# Mutating a nanobody against Cuniculiplasma elongation factor 1-beta

The target was elongation factor 1-beta from Cuniculiplasma: MADVAITFSVLPEESDSDLNQMSEKIKGSLKDQCRISNLEIKEIAFGLKKISLEVVVRDDEGQQDKIEEILRGISGVGQVDAEDMSLV

The starting nanobody, numbered sequentially along the chain, was: QVKLEESGGGLVQAGGSLRLSCAASERTLSNYAMAWFRQAPGAEREFVAVIGSNGKLKYYADSVKGRFTISRDNAKVTVYLQMNNLKREDTAVYFCAVQLGKSLYLREEDFDYWGQGTQVTVSS

A model of the two together, with the target as the first chain:
Amino acid sequence: MADVAITFSVLPEESDSDLNQMSEKIKGSLKDQCRISNLEIKEIAFGLKKISLEVVVRDDEGQQDKIEEILRGISGVGQVDAEDMSLV
Amino acid sequence: QVKLEESGGGLVQAGGSLRLSCAASERTLSNYAMAWFRQAPGAEREFVAVIGSNGKLKYYADSVKGRFTISRDNAKVTVYLQMNNLKREDTAVYFCAVQLGKSLYLREEDFDYWGQGTQVTVSS
Repeated sequence: MADVAITFSVLPEESDSDLNQMSEKIKGSLKDQCRISNLEIKEIAFGLKKISLEVVVRDDEGQQDKIEEILRGISGVGQVDAEDMSLV
Repeated sequence: QVKLEESGGGLVQAGGSLRLSCAASERTLSNYAMAWFRQAPGAEREFVAVIGSNGKLKYYADSVKGRFTISRDNAKVTVYLQMNNLKREDTAVYFCAVQLGKSLYLREEDFDYWGQGTQVTVSS
């Protein structure tokens, strides 16, 4: 039985959003859903930033879609993309 | 074949306004982020603004923040740039661009399709 690491890119609606606050909202929203293995604030260009979020879930059908839906429902989130998936 | 056509450029006095439009030839482009870049004479092309596919994400270069507004109409597959309080340094060719793929990046090389550009000239 394998676990899967999924990396998400989470971008705020506005470039001057408080990404530390958004990170805390992400942690709260996911605490009973999956394990967060990494959360970083990264530059995407021109001083603009995003959250790079890595989660670990069981390799069960629908886990990526479930996490994406939770993330997109967080106030102030503008875009969520799944960038990578790998066995752990 | 994908085509992006910009319009709405022209000559305007400083302090004035213009609204640029970029119409896309393919309906599927409504699913992707679209952006405006500009290039002044003798300069490299620079980022101006980007809008996400659902219109929620909107980012601006610092030099235009508060003066320019990006928007989109997905039914018409068109992105707009409302430019207010124009300054001489806004004089440039403005390009519309589309980035295919799900992860947003904002460097010039991250955009897959480009329009031909529309000239904006701001006189004093």

All structures and outcomes here were computed, and none was tested at the bench.

## K58R/Y105R

Binder Lys58 in CDR2 made a backbone-to-backbone hydrogen bond with target Glu13, while Tyr105 in CDR3 grazed target Lys50 and Glu83. The binder with K58R/Y105R was predicted to underperform the incumbent, at this point the starting design. It had no reliable pose. A backbone bond needs no particular side chain, which casts some suspicion on Y105R.

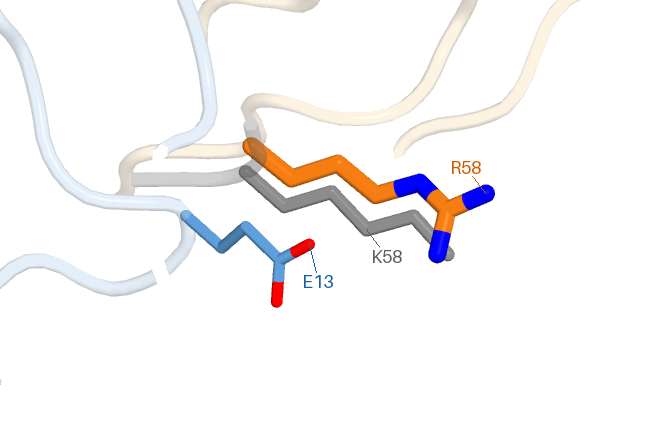
K58R beside target Glu13, with the old side chain gray, the new one orange and the target blue. Dashes in these pictures mark polar contacts in a single prediction; the text follows the consensus of the predictions, so the two can differ.

## L57F/Y105F

Binder Leu57 in CDR2 rested against target Leu11 and Gly78, and binder Tyr105 was peripheral. Predicted affinity declined steeply from the incumbent's. The variant could not be placed with confidence. A phenyl ring may have been too bulky at 57, although loss of the hydroxyl at 105 was not tested separately.

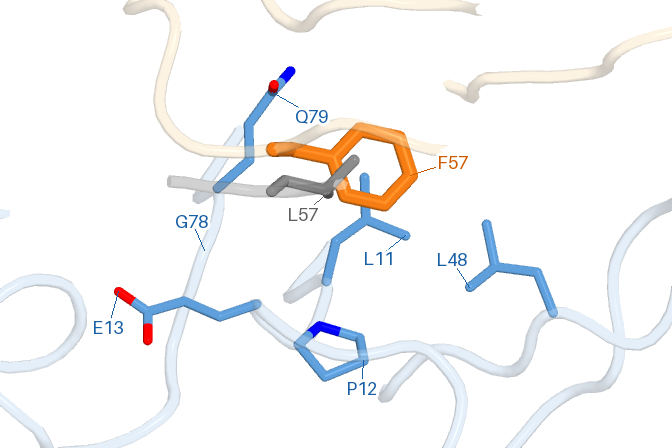
L57F near target Leu11, Gly78 and Gln79.

## Y59I/S103Y

Binder Tyr59 in CDR2 lay against target Leu11, Pro12, Glu14, Ser15 and Leu48 and hydrogen-bonded to the Pro12 backbone. Ser103 in CDR3 hydrogen-bonded to target Glu83. This variant was expected to be far less able to bind. No dependable pose emerged. Isoleucine cannot supply tyrosine's hydrogen bond, and a large ring at 103 may have crowded a polar site.

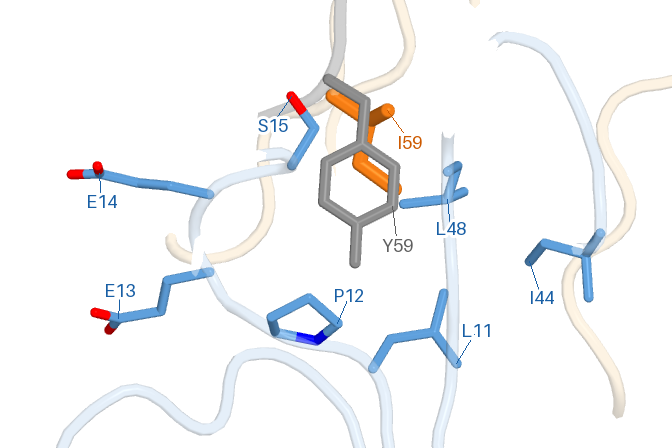
Y59I among target Leu11, Pro12, Glu14, Ser15 and Leu48.

## L104E

Binder Leu104 in CDR3 made a hydrophobic contact with target Leu11. Compared with the incumbent, L104E was predicted to reduce affinity. The new contacts were uncertain, but a likely explanation is the cost of stripping water from a carboxylate to set it against a nonpolar side chain.

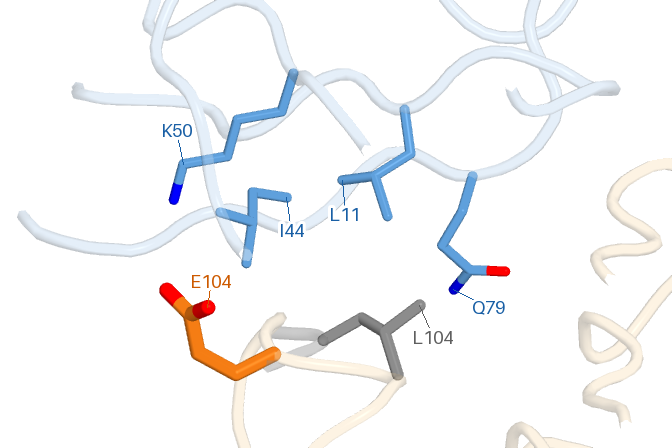
L104E near target Leu11, Ile44, Lys50 and Gln79.

## Y59L/S103G

Binder Tyr59 and Ser103, hydrogen-bonded to target Pro12 and Glu83 respectively, were again replaced together. The resulting nanobody fell far behind the incumbent in modelled binding. Its placement was unreliable. Neither replacement has a side chain that can hydrogen-bond, and glycine may also have loosened CDR3.

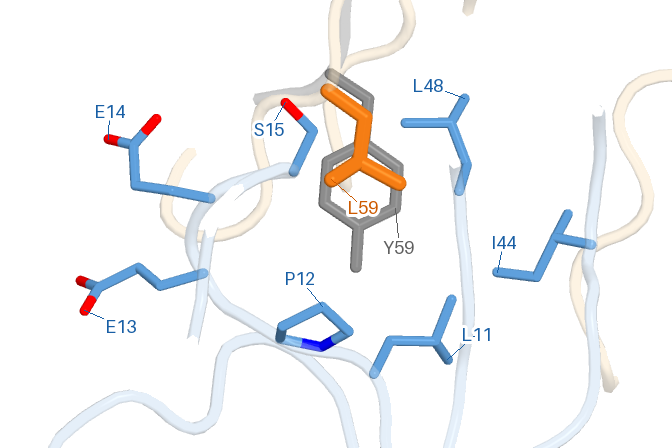
Y59L with target Pro12, Glu14, Ser15 and Leu48.

## Y59E

This mutation changed only binder Tyr59, which spanned target Leu48 and the stretch from Leu11 to Ser15. The binder with Y59E was predicted to underperform the incumbent badly. There was no trustworthy pose to inspect. Glutamate probably sacrificed the ring's packing while bringing negative charge close to target Glu13 and Glu14.

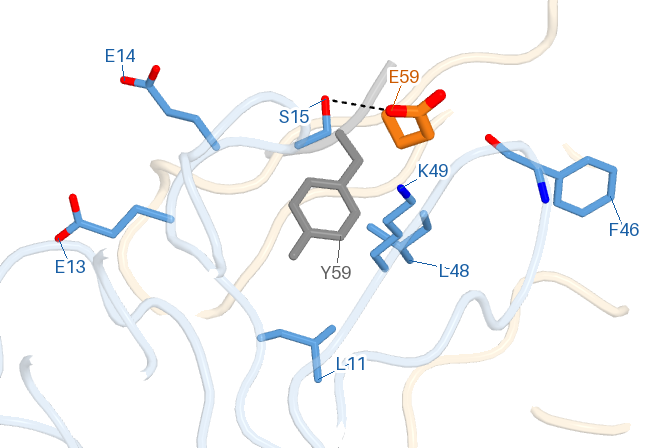
Y59E near target Glu13, Glu14, Ser15 and Leu48.

## K56N/L106M

Binder Lys56 in CDR2 touched target Glu13, and Leu106 in CDR3 sat against target Ile44, Phe46 and Leu48. Computed affinity dropped sharply relative to the incumbent. The binding geometry was unresolved. Removing a positive charge beside an acid could have hurt, as could putting a more flexible side chain on the hydrophobic patch.

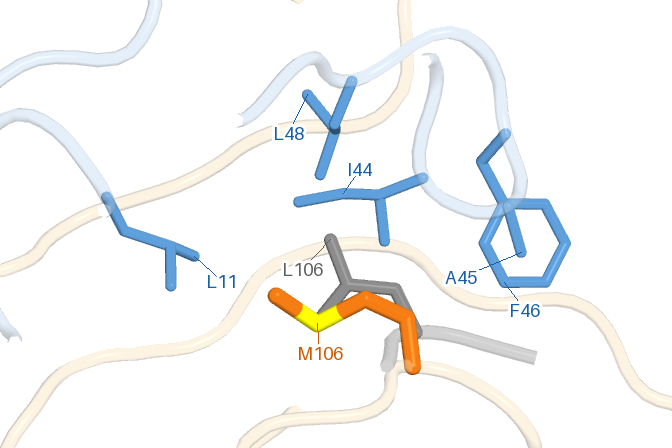
L106M beside target Ile44, Ala45, Phe46 and Leu48.

## L57V/K102T

Binder Leu57 contacted target Leu11 and Gly78, while Lys102 in CDR3 only brushed target Asp81. The variant was expected to be about as able to bind as the incumbent, and it was not kept.

Val57 retained target Gly78 but lost Leu11, and Thr102 settled against target Asp81. Binder Asn54 gained a hydrogen bond to the target Gly78 backbone, while binder Lys56 left target Glu13. These gains and losses may have cancelled.

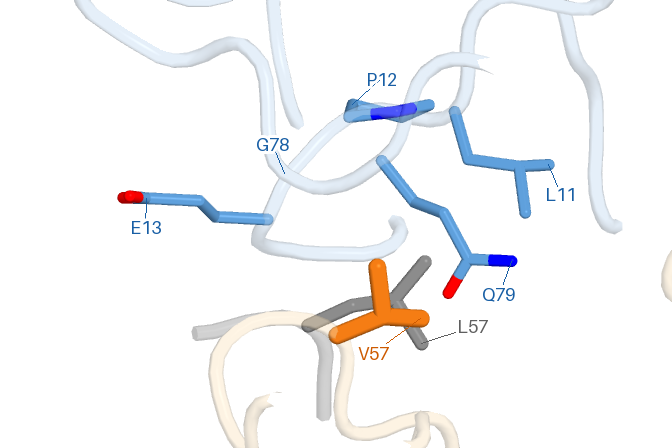
L57V near target Leu11, Gly78 and Gln79.

## S53K/N54H

In CDR2, binder Ser53 had no consistent partner and Asn54 only skimmed target Gly78. Compared with the incumbent, S53K/N54H was predicted to enhance affinity, and both mutations were carried forward.

Lys53 formed a salt bridge with target Asp81, lay along target Gln79 and hydrogen-bonded to that glutamine through its own backbone. His54 leaned on target Arg72. The larger side chains seem to have reached an underused surface, with lysine complementing its acidic residue, though their contributions were not separated.

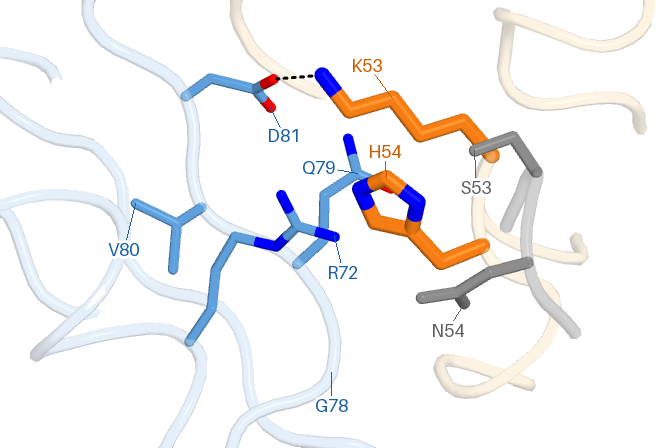
S53K/N54H facing target Arg72, Gln79 and Asp81.

## Y59T/S103N

In the new incumbent, binder Tyr59 still hydrogen-bonded to the target Pro12 backbone and touched target Glu14, Ser15 and Leu48. Binder Ser103 hydrogen-bonded to target Lys50 and Glu83. The nanobody carrying Y59T/S103N outperformed the incumbent in predicted binding and replaced it.

Thr59 only grazed target Ser15, Phe46 and Leu48. Asn103 hydrogen-bonded to target Ser9 and Lys50 while staying against Glu83, and binder Leu106 traded target Leu48 for Ala45. An amide, being both donor and acceptor, plausibly suited this polar site. The contacts from binder Lys53 and His54 may also have made the tyrosine more dispensable than before, but neither mutation was tried alone.

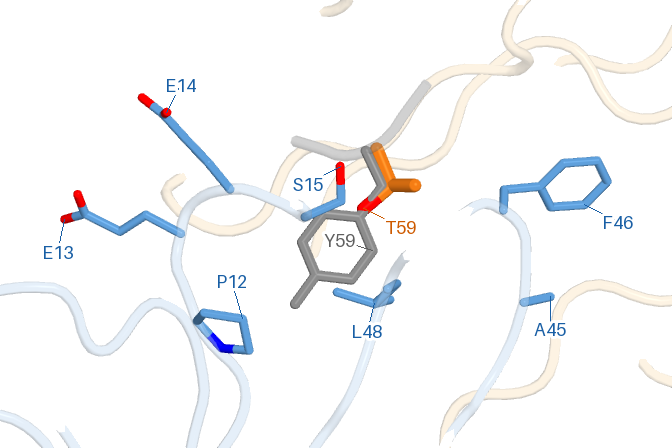
Y59T near target Pro12, Ser15, Phe46 and Leu48.

## L104S/L106S

Binder Leu104 covered target Leu11, and binder Leu106 met target Ala45 and Phe46. The binder with both serines was predicted to fall far short of the incumbent. It found no convincing pose, probably because small polar side chains could not replace the hydrophobic packing of one or both leucines.

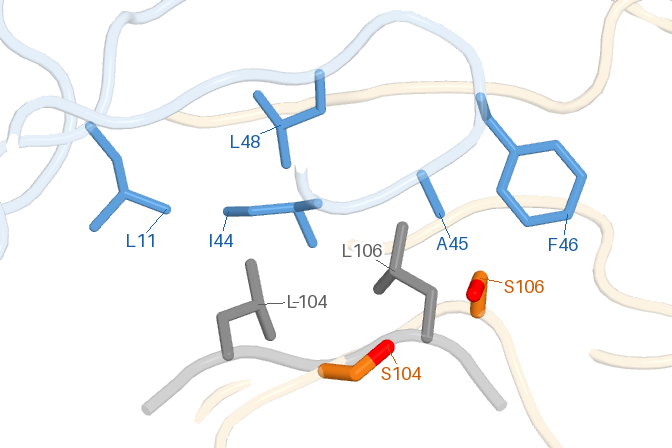
L104S/L106S laid onto the earlier design's pose, near target Leu11, Ala45 and Phe46.

## R107G

Binder Arg107 in CDR3 made no lasting contact with the target. Predicted affinity showed no real departure from the incumbent's, so arginine stayed. Gly107 likewise had no stable partner, although binder His54 picked up a hydrogen bond to target Arg72. The side chain at 107 apparently contributed little.

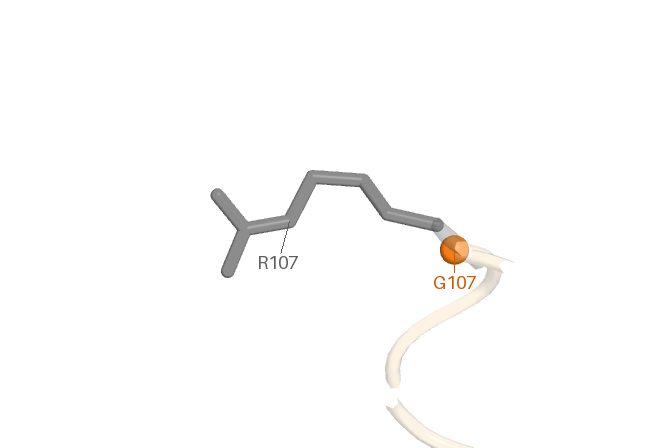
R107G, with no target residue close enough to draw.

## G52I/K102Q

Binder Gly52 in CDR2 lightly touched target Gln79. Binder Lys102 by now lay against target Glu83 and hydrogen-bonded to its backbone. The variant was expected to be much less able to bind.

Ile52 still only brushed target Gln79, Gln102 had no regular contact, and the pose shifted. Binder Lys53 lost its backbone bond to target Gln79, and binder Lys56 and Leu57 came off target Gly78. Leu57 gained target Glu14 and Ser15, and binder Phe37 met target Phe46. Added bulk at 52, the lost bond at 102 or both may have displaced CDR2.

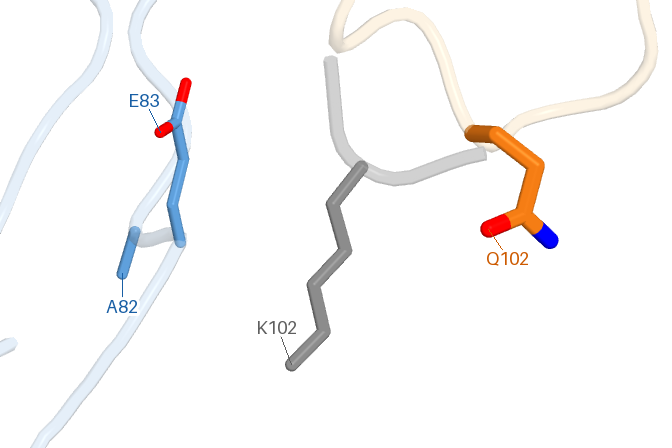
K102Q beside target Ala82 and Glu83.

## L57I/K102H

Binder Leu57 nestled against target Leu11, Gly78 and Gln79, while binder Lys102 held the backbone of target Glu83. Compared with the incumbent, L57I/K102H was predicted to reduce affinity greatly. No reliable pose came out. Isoleucine's branching may have fitted poorly, or histidine may have missed the backbone bond. The earlier tolerance of L57V/K102T, however, argues against a strict requirement at either position.

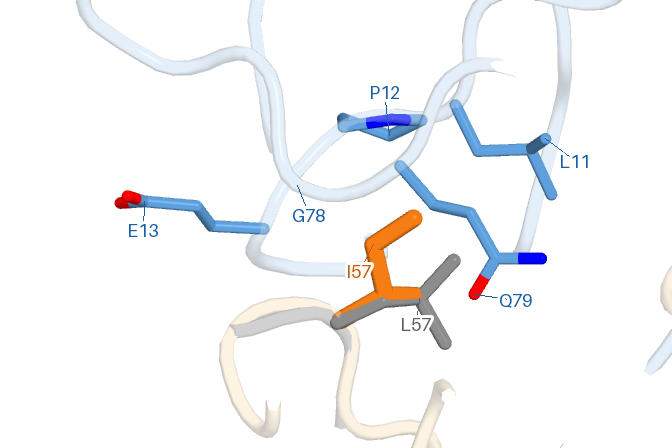
L57I laid onto the earlier design's pose, near target Leu11, Gly78 and Gln79.

## K58R

Binder Lys58 still shared a backbone hydrogen bond with target Glu13. Carrying K58R alone, the nanobody roughly matched the incumbent in modelled binding, and lysine was retained. Arg58 made the same bond, as expected of a main-chain interaction. This pointed toward Y105R as the liability in K58R/Y105R, although the background had since changed.

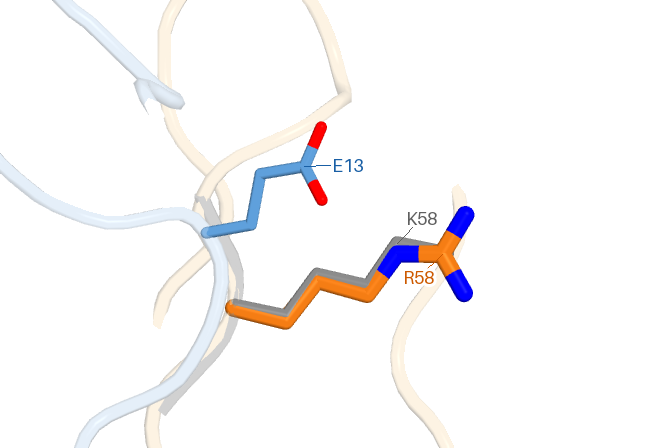
K58R next to target Glu13.

## K53S/T59Y

These mutations restored two starting residues. Binder Lys53 engaged target Gln79 and Asp81, whereas binder Thr59 made only glancing contacts. The reverted binder was predicted to underperform the incumbent by a wide margin.

Ser53 lost the salt bridge and backbone bond and scarcely reached target Gln79. Tyr59 recovered its broad packing and its bond to target Pro12, and binder Leu106 moved from target Ala45 back to Leu48. The tyrosine's contacts did not rescue the variant, which suggests that Lys53 mattered, though tyrosine could also have suited this background poorly.

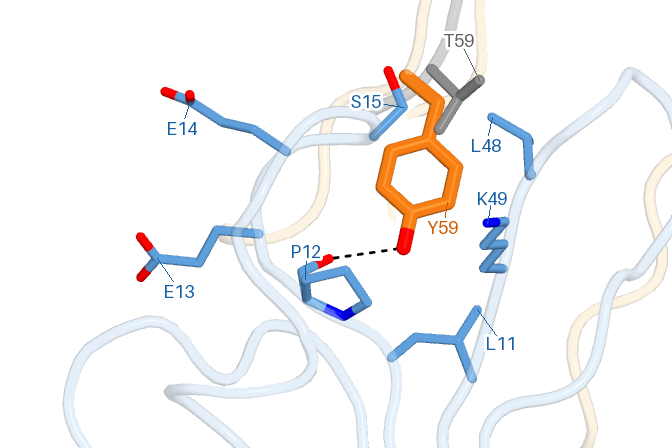
T59Y among target Leu11, Pro12, Glu13, Glu14, Ser15 and Leu48.

## H54T/N103Y

Binder His54 rested on target Gln79, while binder Asn103 hydrogen-bonded to target Ser9 and Lys50 and touched Glu83. Computed affinity declined heavily from the incumbent's. The variant could not be positioned reliably. Both variants with tyrosine at 103 fared poorly, consistent with crowding there, but each carried another mutation.

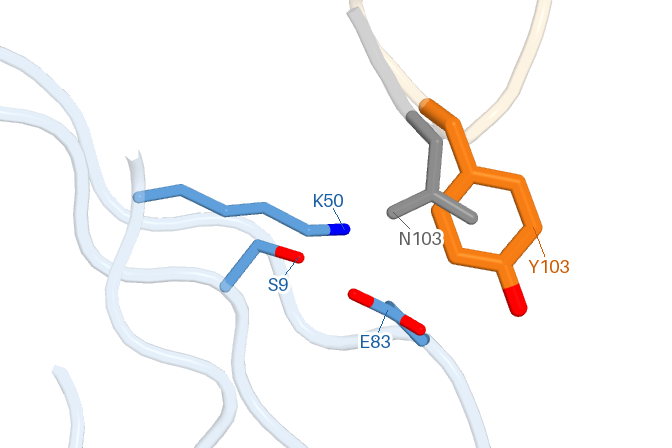
N103Y laid onto the earlier design's pose, near target Ser9, Lys50 and Glu83.

## Y105Q

Binder Tyr105 made only marginal contact with target Ile44. Y105Q was expected to leave the nanobody better able to bind, and this variant became the incumbent.

Gln105 touched target Ile44 just as lightly. Elsewhere, binder Lys53 gained a hydrogen bond to the target Val80 backbone, binder Ala61 met target Phe46, and binder Asn103 lost its bond to target Ser9. The contacts at 105 did not explain the gain, which may have come from a subtle resettling of the interface.

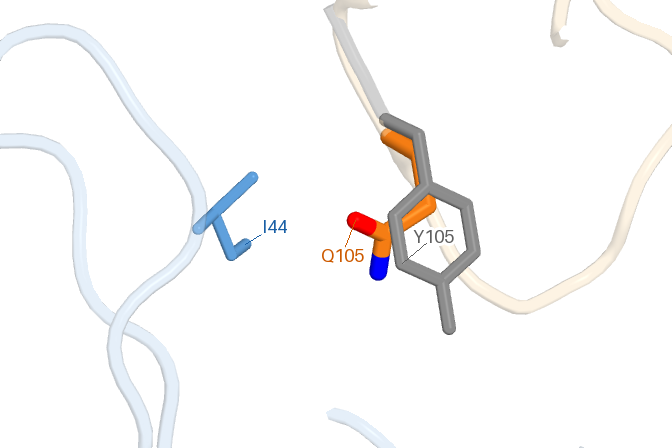
Y105Q beside target Ile44.

## What the predictions favored

The best design carried S53K/N54H/Y59T/S103N/Y105Q and was predicted to bind far better than the start, with a confidently modelled interface: QVKLEESGGGLVQAGGSLRLSCAASERTLSNYAMAWFRQAPGAEREFVAVIGKHGKLKTYADSVKGRFTISRDNAKVTVYLQMNNLKREDTAVYFCAVQLGKNLQLREEDFDYWGQGTQVTVSS

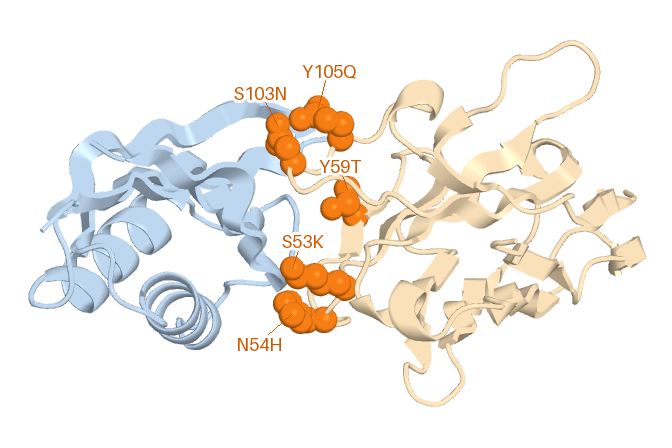
The final complex, with the target pale blue, the binder pale orange and the side chains that differ from the start as orange spheres.

The predictions favored leucines on the target's hydrophobic surface: binder Leu57 and Leu104 on target Leu11, and binder Leu106 on target Ile44, Ala45 and Phe46. The binder's framework residues Phe47 and Ala61 also met target Phe46.

Around these, they favored complementary polar groups. Binder Lys53 and Lys56 formed salt bridges with target Asp81 and Glu13, respectively, and binder His54 hydrogen-bonded to target Arg72. A compact hydrogen-bonding residue at binder position 103 suited target Lys50 and Glu83. Binder position 58 worked through its backbone and accepted lysine or arginine, 105 did better with glutamine than tyrosine, and threonine sufficed at 59 alongside Lys53, His54 and Asn103.

The clearest predicted liability was glutamate at binder position 59 or 104. Paired mutations also argued, less directly, against serines at 104 and 106, aromatic rings at 57 or 103, bulk at 52 and giving up Lys53.